The binder covers a patch of helices, strands and loops on a bacterial two-component hybrid sensor and regulator, where arginines and acidic side chains lie among hydrophobic ones. It is an antibody Fv with a heavy chain (HC) and a light chain (LC), each numbered sequentially. All structures and outcomes here come from computer prediction, and none is measured at the bench.

Target sequence: MNRLFSEFDALARELGVEKIKTIGDAYMAVAGLPDPNPDAIAAIAKMALGMIDRLGRVNSHFGWPLQIRIGIHSGPVVAGIIGAHRFIYDVWGDTVNVASRLEAYSLPNRIHVSRDIARHLVGRFALEPRGSIDVKGKGKLETFFLSRI

Starting design: VH: DVQLQESGPSLVKPSQTLSLTCSVTGDSASRVSVSWIRKFPGNRLEYMGFVHYDGVKYYNPSLKSRISITRDTSKNQYYLDLNSVTTEDTATYYCANNDNAYWGQGTLVTVSA VL: DIVLTQSPATLSVTPGNSVSLSCRASQSVVDFLHWYQQKSHESPRLLIKYTDELESGIPSRFSGSGSGTDFTLSINSVETEDFGMYFCQQVLKDPRTFGGGTKLEIK

A model of the two together, with the target as the first chain:
Amino acid sequence: MNRLFSEFDALARELGVEKIKTIGDAYMAVAGLPDPNPDAIAAIAKMALGMIDRLGRVNSHFGWPLQIRIGIHSGPVVAGIIGAHRFIYDVWGDTVNVASRLEAYSLPNRIHVSRDIARHLVGRFALEPRGSIDVKGKGKLETFFLSRI
Amino acid sequence: DVQLQESGPSLVKPSQTLSLTCSVTGDSASRVSVSWIRKFPGNRLEYMGFVHYDGVKYYNPSLKSRISITRDTSKNQYYLDLNSVTTEDTATYYCANNDNAYWGQGTLVTVSA
Amino acid sequence: DIVLTQSPATLSVTPGNSVSLSCRASQSVVDFLHWYQQKSHESPRLLIKYTDELESGIPSRFSGSGSGTDFTLSINSVETEDFGMYFCQQVLKDPRTFGGGTKLEIK
């Protein structure tokens, strides 16, 4: 796990994507914070595609059968520095919850994205409609799988 | 705001290459992606392809062996080359930004002997 | 390729009346559909993107609706400046395709 997350950290630095945290075996990252990025959504898409590539290489090198599910959503978040004596930069809110649901309902080695993400990426990336998922408190959301053209 | 303007010949002979330039000016012109669209006589529109400012390209399969879309990053100019034209390529050619919110004025290109 | 069929081909209307223009797709485009206006000797003008999002600077008398395969552009209280051609475009699946257009003309 530490080797895989180190590969993801390197990829995030290459693409200007900010790692927020790891939660067990889950990895969370954001683009467009703390500094604005006018192409933030494409950076996250490239990050997600690169994560699948890096996982494939790590698996081959160590003989591992690991698979990854990825969810991407965009929207407002609350960001802040937390702690009186140790500061942790973190994000939270409904946007993060929707991205987590997209990840959970994804398929192995697939990138599951919301409609908002698909709108910004169509034409530059291939988008396959997957249908709706239920999100408690928000109803049904249209979703897509993302891939390279 | 962004402004686009097509330029190039208005008459091309069959079997030659049609070459057009789209000049992009205005705020954020260096980050504009350009699409080429043509309108045939009889009001039929065809999406020809695009080039993103990062170099990613797409060409309509109906044109795939004949079309090339390129960019000069230093001039914010985009080029359309369409090889081996026939009279069926007679159309008004437009360039537009990626969202098609901003269009050039269009240039009529006639293909005839 | 996804075929977009616009109806009617020509629509005659008296200014002040309201109209609806239809665009039907050969397969679902979800809501990835745009509407354009083109007047004589002008470039196309984007009116509505993604089915119902009115483009900046477009009068509020224009609206869009639909999903999947059936889409409608509505013009509430047509003004003389609205006459011209209207095209729909799907932007979900490559190649992006346009409808054949509806001509809106004075009755």

Each trial mutates the template, meaning the best design up to that point, and is compared with it. Binder residues carry HC or LC, and unprefixed residues belong to the target.

Is the binder predicted to be worse after LC D31N+Y50I?

Result: Yes, far worse, so the template stays. In CDR-L1, LC Asp31 forms a salt bridge with Arg115, while LC Tyr50 in CDR-L2 lies against Arg119 and hydrogen-bonds to its backbone. Asn lacks the charge and Ile the hydroxyl. The variant has no reliable pose, and either loss could matter.

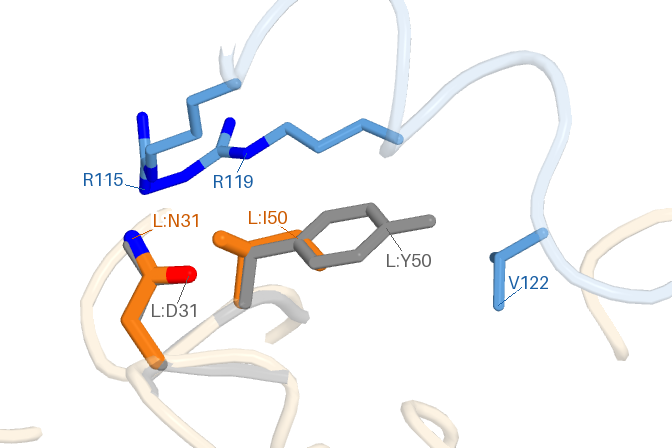
LC D31N+Y50I overlaid on the template's pose near Arg115, Arg119 and Val122, with old side chains gray, new ones orange and target residues blue. In every panel, a dashed line is a polar contact in that particular model; some don't hold up in repeat predictions, and the text doesn't count them.

Which better describes LC L92K+R96Q in the prediction: a stronger binder or a weaker one?

Result: A much weaker one, and it is dropped. Both positions are in CDR-L3, where LC Leu92 grazes Val122, Pro129 and Phe144, and LC Arg96 grazes Val122 and Gly123. Lysine may be unwelcome beside that hydrophobic group, but no dependable pose emerges and the two mutations cannot be separated.

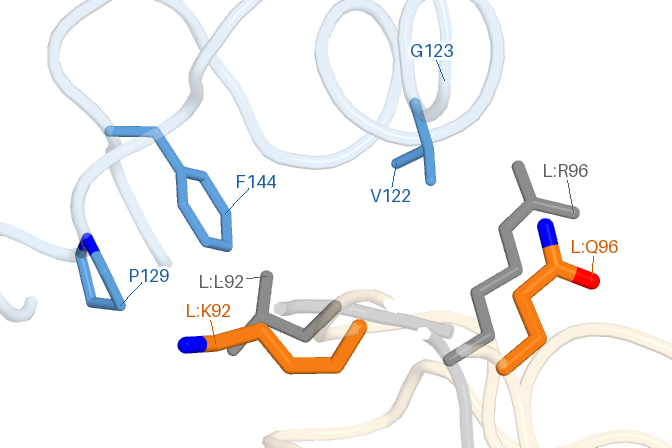
LC L92K+R96Q with Val122, Gly123, Pro129 and Phe144.

Does predicted binding rise after HC R31G+H52K?

Result: No, it falls sharply, and the template stands. HC Arg31 in CDR-H1 only brushes Pro38, whereas HC His52 in CDR-H2 rests against Arg124 and hydrogen-bonds to it. A lysine there would bring like charges together, a plausible cause, though the variant cannot be placed with confidence.

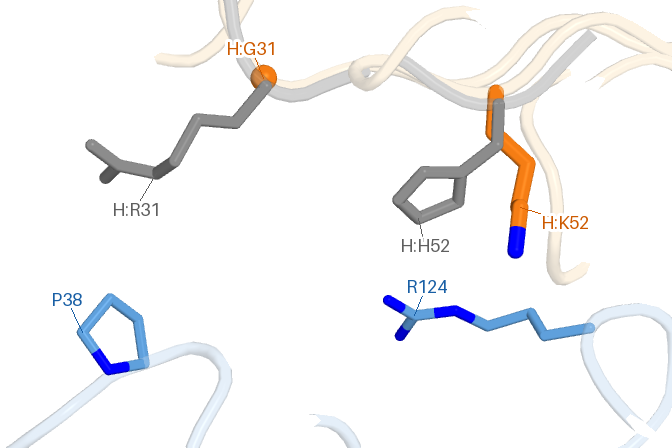
HC R31G+H52K with Pro38 and Arg124.

Should I prioritize HC V56Q when choosing which binders to make?

Result: Yes, predicted binding rises, and this becomes the template. HC Val56 in CDR-H2 hardly reaches Arg124. The longer, polar glutamine lies along that arginine and hydrogen-bonds to both its side chain and its backbone, which probably explains the gain. HC Phe50 also meets Arg124 now, and LC Lys93 gains a salt bridge with Glu128.

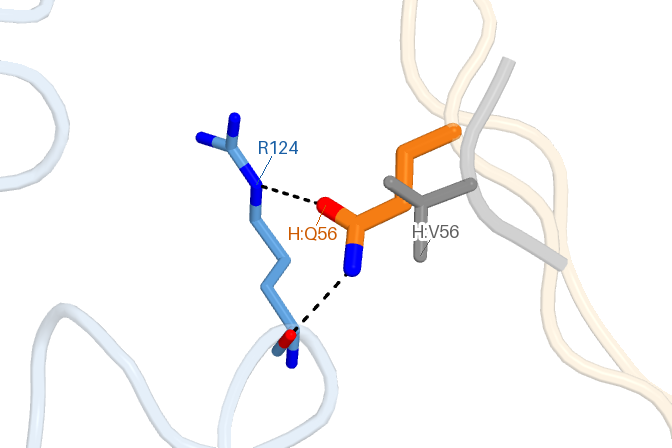
HC V56Q with Arg124.

Is the binder expected to be worse after HC H52Y + LC D94N?

Result: No, it is predicted to bind better, and both mutations carry forward. HC Tyr52 keeps the contact with Arg124 but loses the histidine's hydrogen bond. In CDR-L3, LC Asp94 merely skims Gly123 and Ile149, while LC Asn94 hydrogen-bonds to the Gly123 backbone. Tyrosine suits stacking with arginine, and an amide can donate hydrogen bonds, so either could contribute.

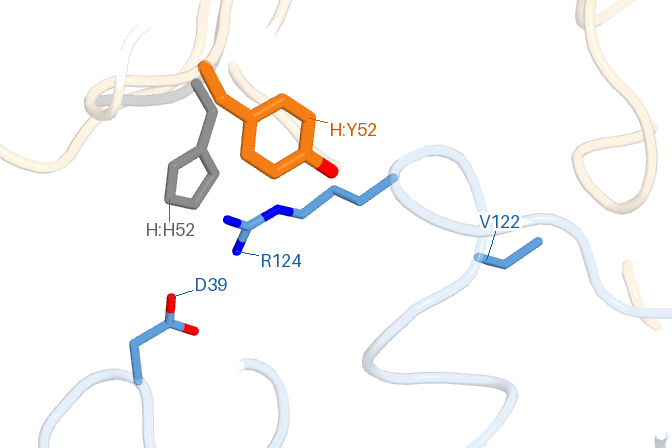
HC H52Y with Asp39, Val122 and Arg124.

Does LC V30L give a stronger or a weaker binder in the prediction?

Result: A far weaker one, and it is set aside. LC Val30 in CDR-L1 nestles against Pro129, Glu142 and Phe144 on the target's strands. Leucine is also hydrophobic but is longer and branches farther out. No convincing pose is found, suggesting a spot sensitive to size and shape.

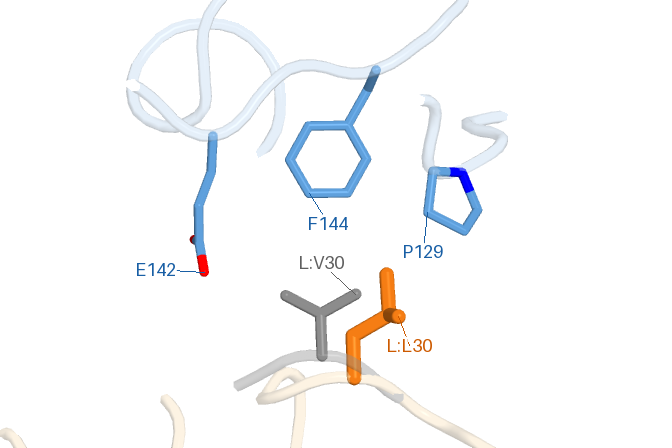
LC V30L with Pro129, Glu142 and Phe144.

Does computed binding go up after LC Y50D?

Result: No, it falls, so the template keeps tyrosine. The ring of LC Tyr50 lies against Arg119. Aspartate replaces that contact with a salt bridge, and LC Phe32 gains contact with Arg115. With LC Glu53 paired to Arg119 from the start, nonpolar cover may be worth more here than another acid.

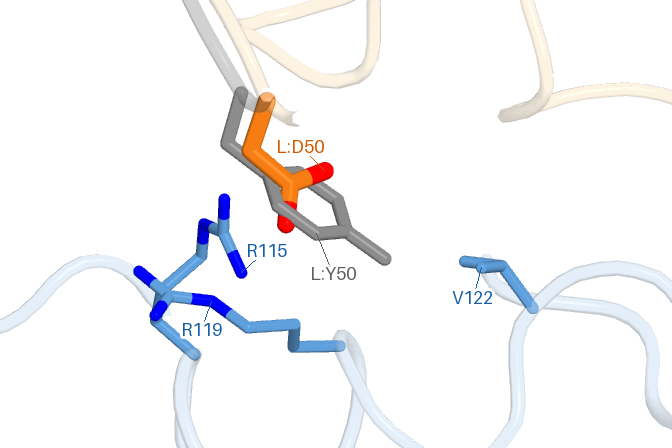
LC Y50D with Arg115, Arg119 and Val122.

Should I give priority to LC D31N+F32Y?

Result: No, predicted binding falls steeply, and neither mutation is kept. LC Asn31 gives up the salt bridge with Arg115 and only brushes Arg119. Next to it in CDR-L1, LC Tyr32 retains the phenylalanine's contacts with Arg119, Val122 and Phe144 but loses Ala118. This is the second large drop involving LC D31N, which casts suspicion on the lost charge without isolating it.

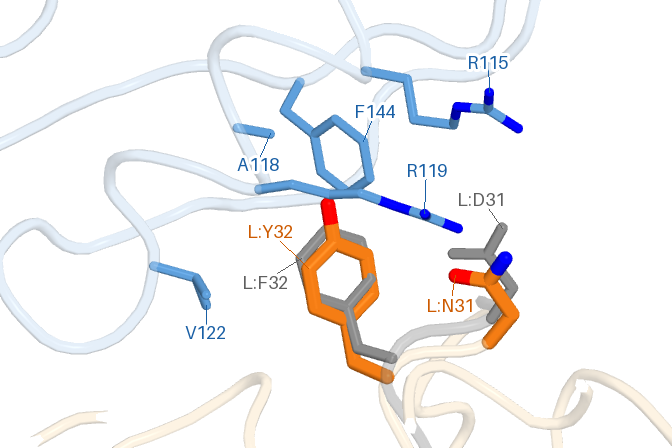
LC D31N+F32Y with Arg115, Ala118, Arg119, Val122 and Phe144.

Is the modelled binder worse after HC Y52T + LC Y50I?

Result: No, it is predicted to bind about the same, and the template is unchanged. HC Thr52 still sits against Arg124 and LC Ile50 against Arg119, while HC Phe50 picks up Ile149. Neither position seems to need a ring, provided an uncharged side chain maintains the contact. This also points to LC D31N as the likelier problem in the first trial.

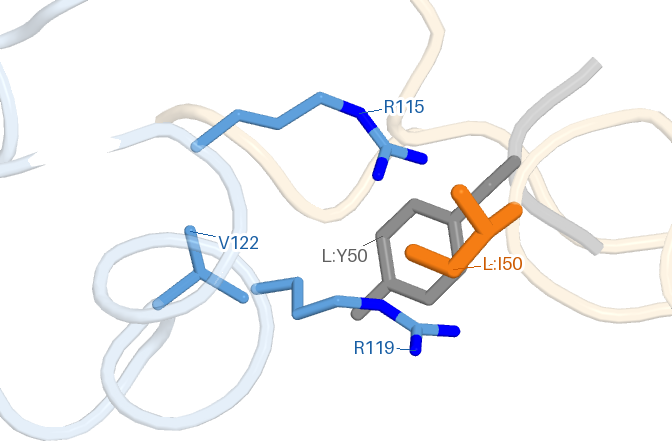
LC Y50I with Arg115, Arg119 and Val122.

Is LC V91I+K93Y predicted to be a stronger binder or a weaker one?

Result: A stronger one, and it becomes the template. In CDR-L3, LC Ile91 touches Val122 as lightly as the valine does. LC Lys93 has a salt bridge with Glu128 and a hydrogen bond to the Leu127 backbone, and tyrosine gives up both for glancing contact with Leu127 and Pro129. These contacts do not explain the gain, and neither mutation can be credited alone.

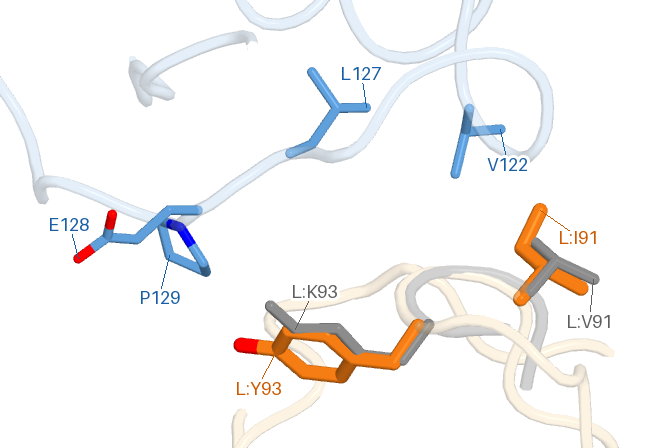
LC V91I+K93Y with Val122, Leu127, Glu128 and Pro129.

Does predicted binding increase after LC L92G+Y93Q?

Result: No, it drops a long way, and the pair is discarded. LC Leu92 now rests on Pro129, with LC Tyr93 at the edge of Leu127 and Pro129. Glycine removes the hydrophobic side chain and may loosen CDR-L3, while glutamine removes the ring. Without a trustworthy pose the cause is uncertain, though both trials that replace LC Leu92 fare badly.

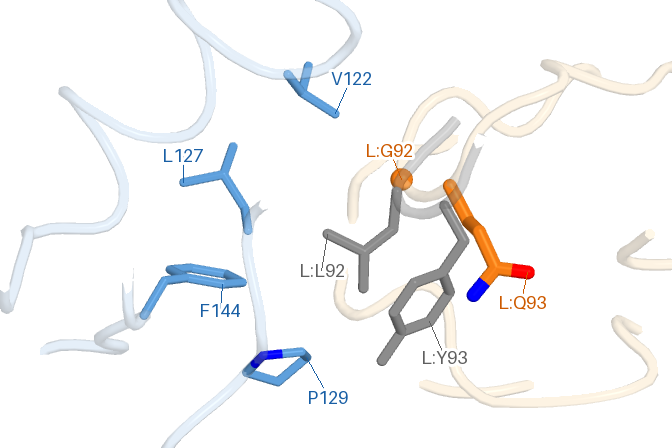
LC L92G+Y93Q with Val122, Leu127, Pro129 and Phe144.

Should I move HC R31P up the list of binders to make?

Result: There is no particular reason to, as predicted binding is about level, and the template stays. Neither arginine nor proline makes lasting contact with the target from this CDR-H1 position, which may be why the swap matters little. HC Asp54 comes close to the like-charged Asp39 with no evident net cost.

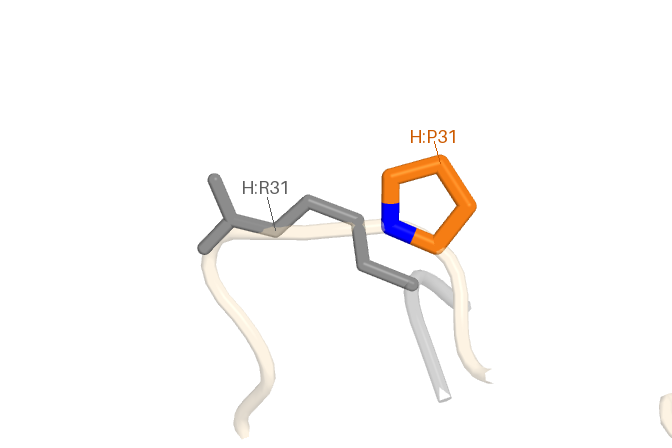
HC R31P, with no target residue near enough to be drawn.

Is the binder predicted to be worse after HC Y53I + LC F32Y?

Result: No, it comes out about the same and is not adopted. HC Tyr53 in CDR-H2 touches and hydrogen-bonds to Asp39, contacts that isoleucine loses, and HC Asp54 again nears Asp39. LC Tyr32 keeps Arg119, Val122 and Phe144 but not Ala118, and LC Val30 loses Glu142. A new salt bridge from LC Asp31 to Arg119 may compensate. Since LC F32Y is tolerated here, LC D31N looks more responsible for their joint drop.

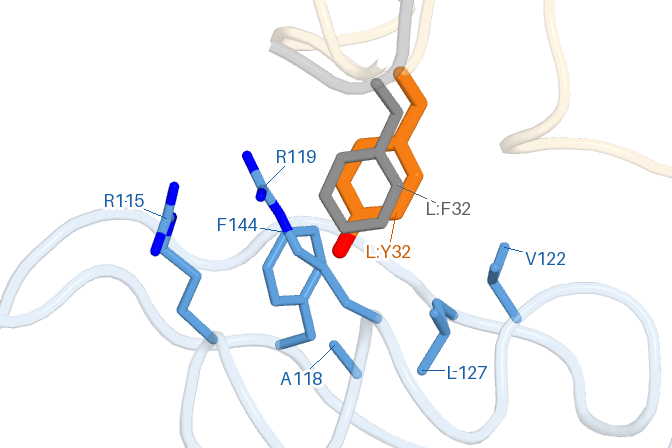
LC F32Y with Arg115, Ala118, Arg119, Val122, Leu127 and Phe144.

Which better describes the modelled LC F32R+Y50F variant: a stronger binder or a weaker one?

Result: A much weaker one, so the template holds. LC Phe32 sits among Ala118, Arg119, Val122 and Phe144, where arginine would put a positive charge into a largely hydrophobic site beside another arginine. LC Y50F removes only a hydroxyl next to Arg119. The charge is the likelier cause, but there is no reliable pose to confirm it.

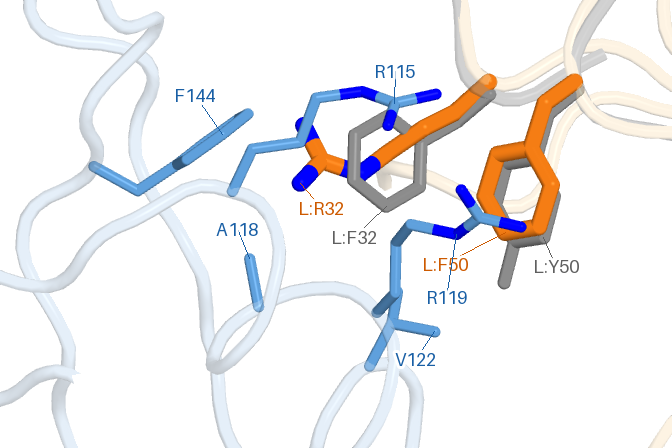
LC F32R+Y50F overlaid on the template's pose near Arg115, Ala118, Arg119, Val122 and Phe144.

Does computed binding rise after HC A29G+R31P?

Result: No, it stays roughly flat, and neither mutation is retained. In CDR-H1, position 29 has no consistent target contact as alanine or glycine, while HC Pro31 now meets Pro38. LC Arg96 gains a hydrogen bond to the Val122 backbone, and HC Asp54 approaches Asp39. These small gains and the possible repulsion may cancel.

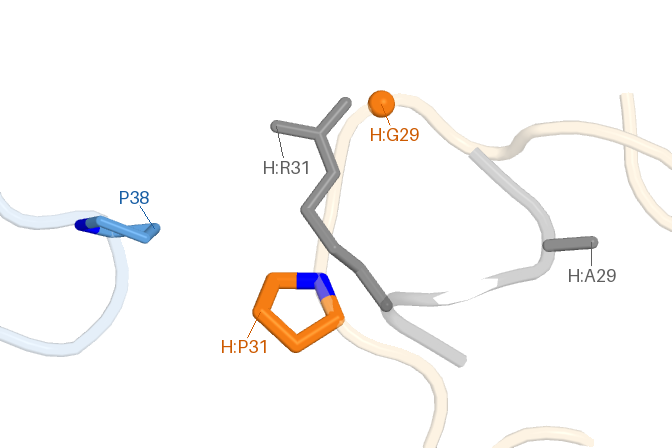
HC A29G+R31P with Pro38.

The best design overall comes from the tenth trial and carries HC H52Y+V56Q and LC V91I+K93Y+D94N. It is predicted to bind far better than the start, with moderate confidence in the modelled interface.

Final design: VH: DVQLQESGPSLVKPSQTLSLTCSVTGDSASRVSVSWIRKFPGNRLEYMGFVYYDGQKYYNPSLKSRISITRDTSKNQYYLDLNSVTTEDTATYYCANNDNAYWGQGTLVTVSA VL: DIVLTQSPATLSVTPGNSVSLSCRASQSVVDFLHWYQQKSHESPRLLIKYTDELESGIPSRFSGSGSGTDFTLSINSVETEDFGMYFCQQILYNPRTFGGGTKLEIK

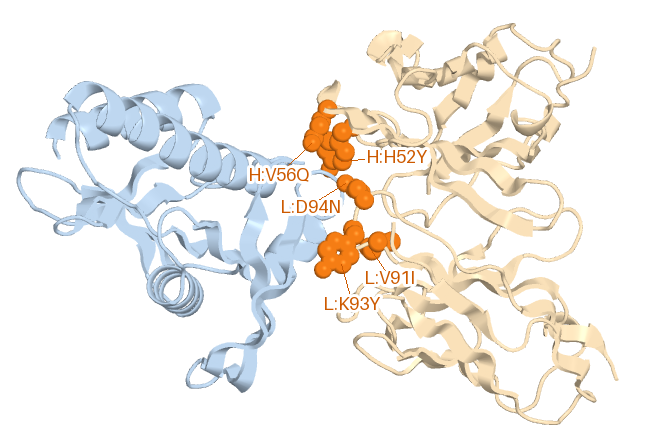
The whole final complex, with the target pale blue, the binder pale orange and side chains that differ from the start as orange spheres.

For this target, the predictions favor surrounding Arg124 with CDR-H2: a hydrogen-bonding glutamine at HC 56, an uncharged side chain at HC 52, and HC Asp54 bridging to Arg124 and Lys46. They favor acids at LC 31 and LC 53 for Arg115 and Arg119, with tyrosine or possibly isoleucine at LC 50. The hydrophobic stretch of Val122, Pro129 and Phe144 suits a compact valine at LC 30, an aromatic ring at LC 32 and leucine at LC 92. LC Asn94 reaches the Gly123 backbone, and LC Ile91 with LC Tyr93 is favored as a pair, while CDR-H1 appears to matter little.

The predictions disfavor leucine at LC 30 and aspartate at LC 50. On the less direct evidence of paired mutations, they also argue against neutralizing LC Asp31, replacing LC Leu92 with lysine or glycine, and putting positive charge at HC 52 or LC 32, close to the target's arginines.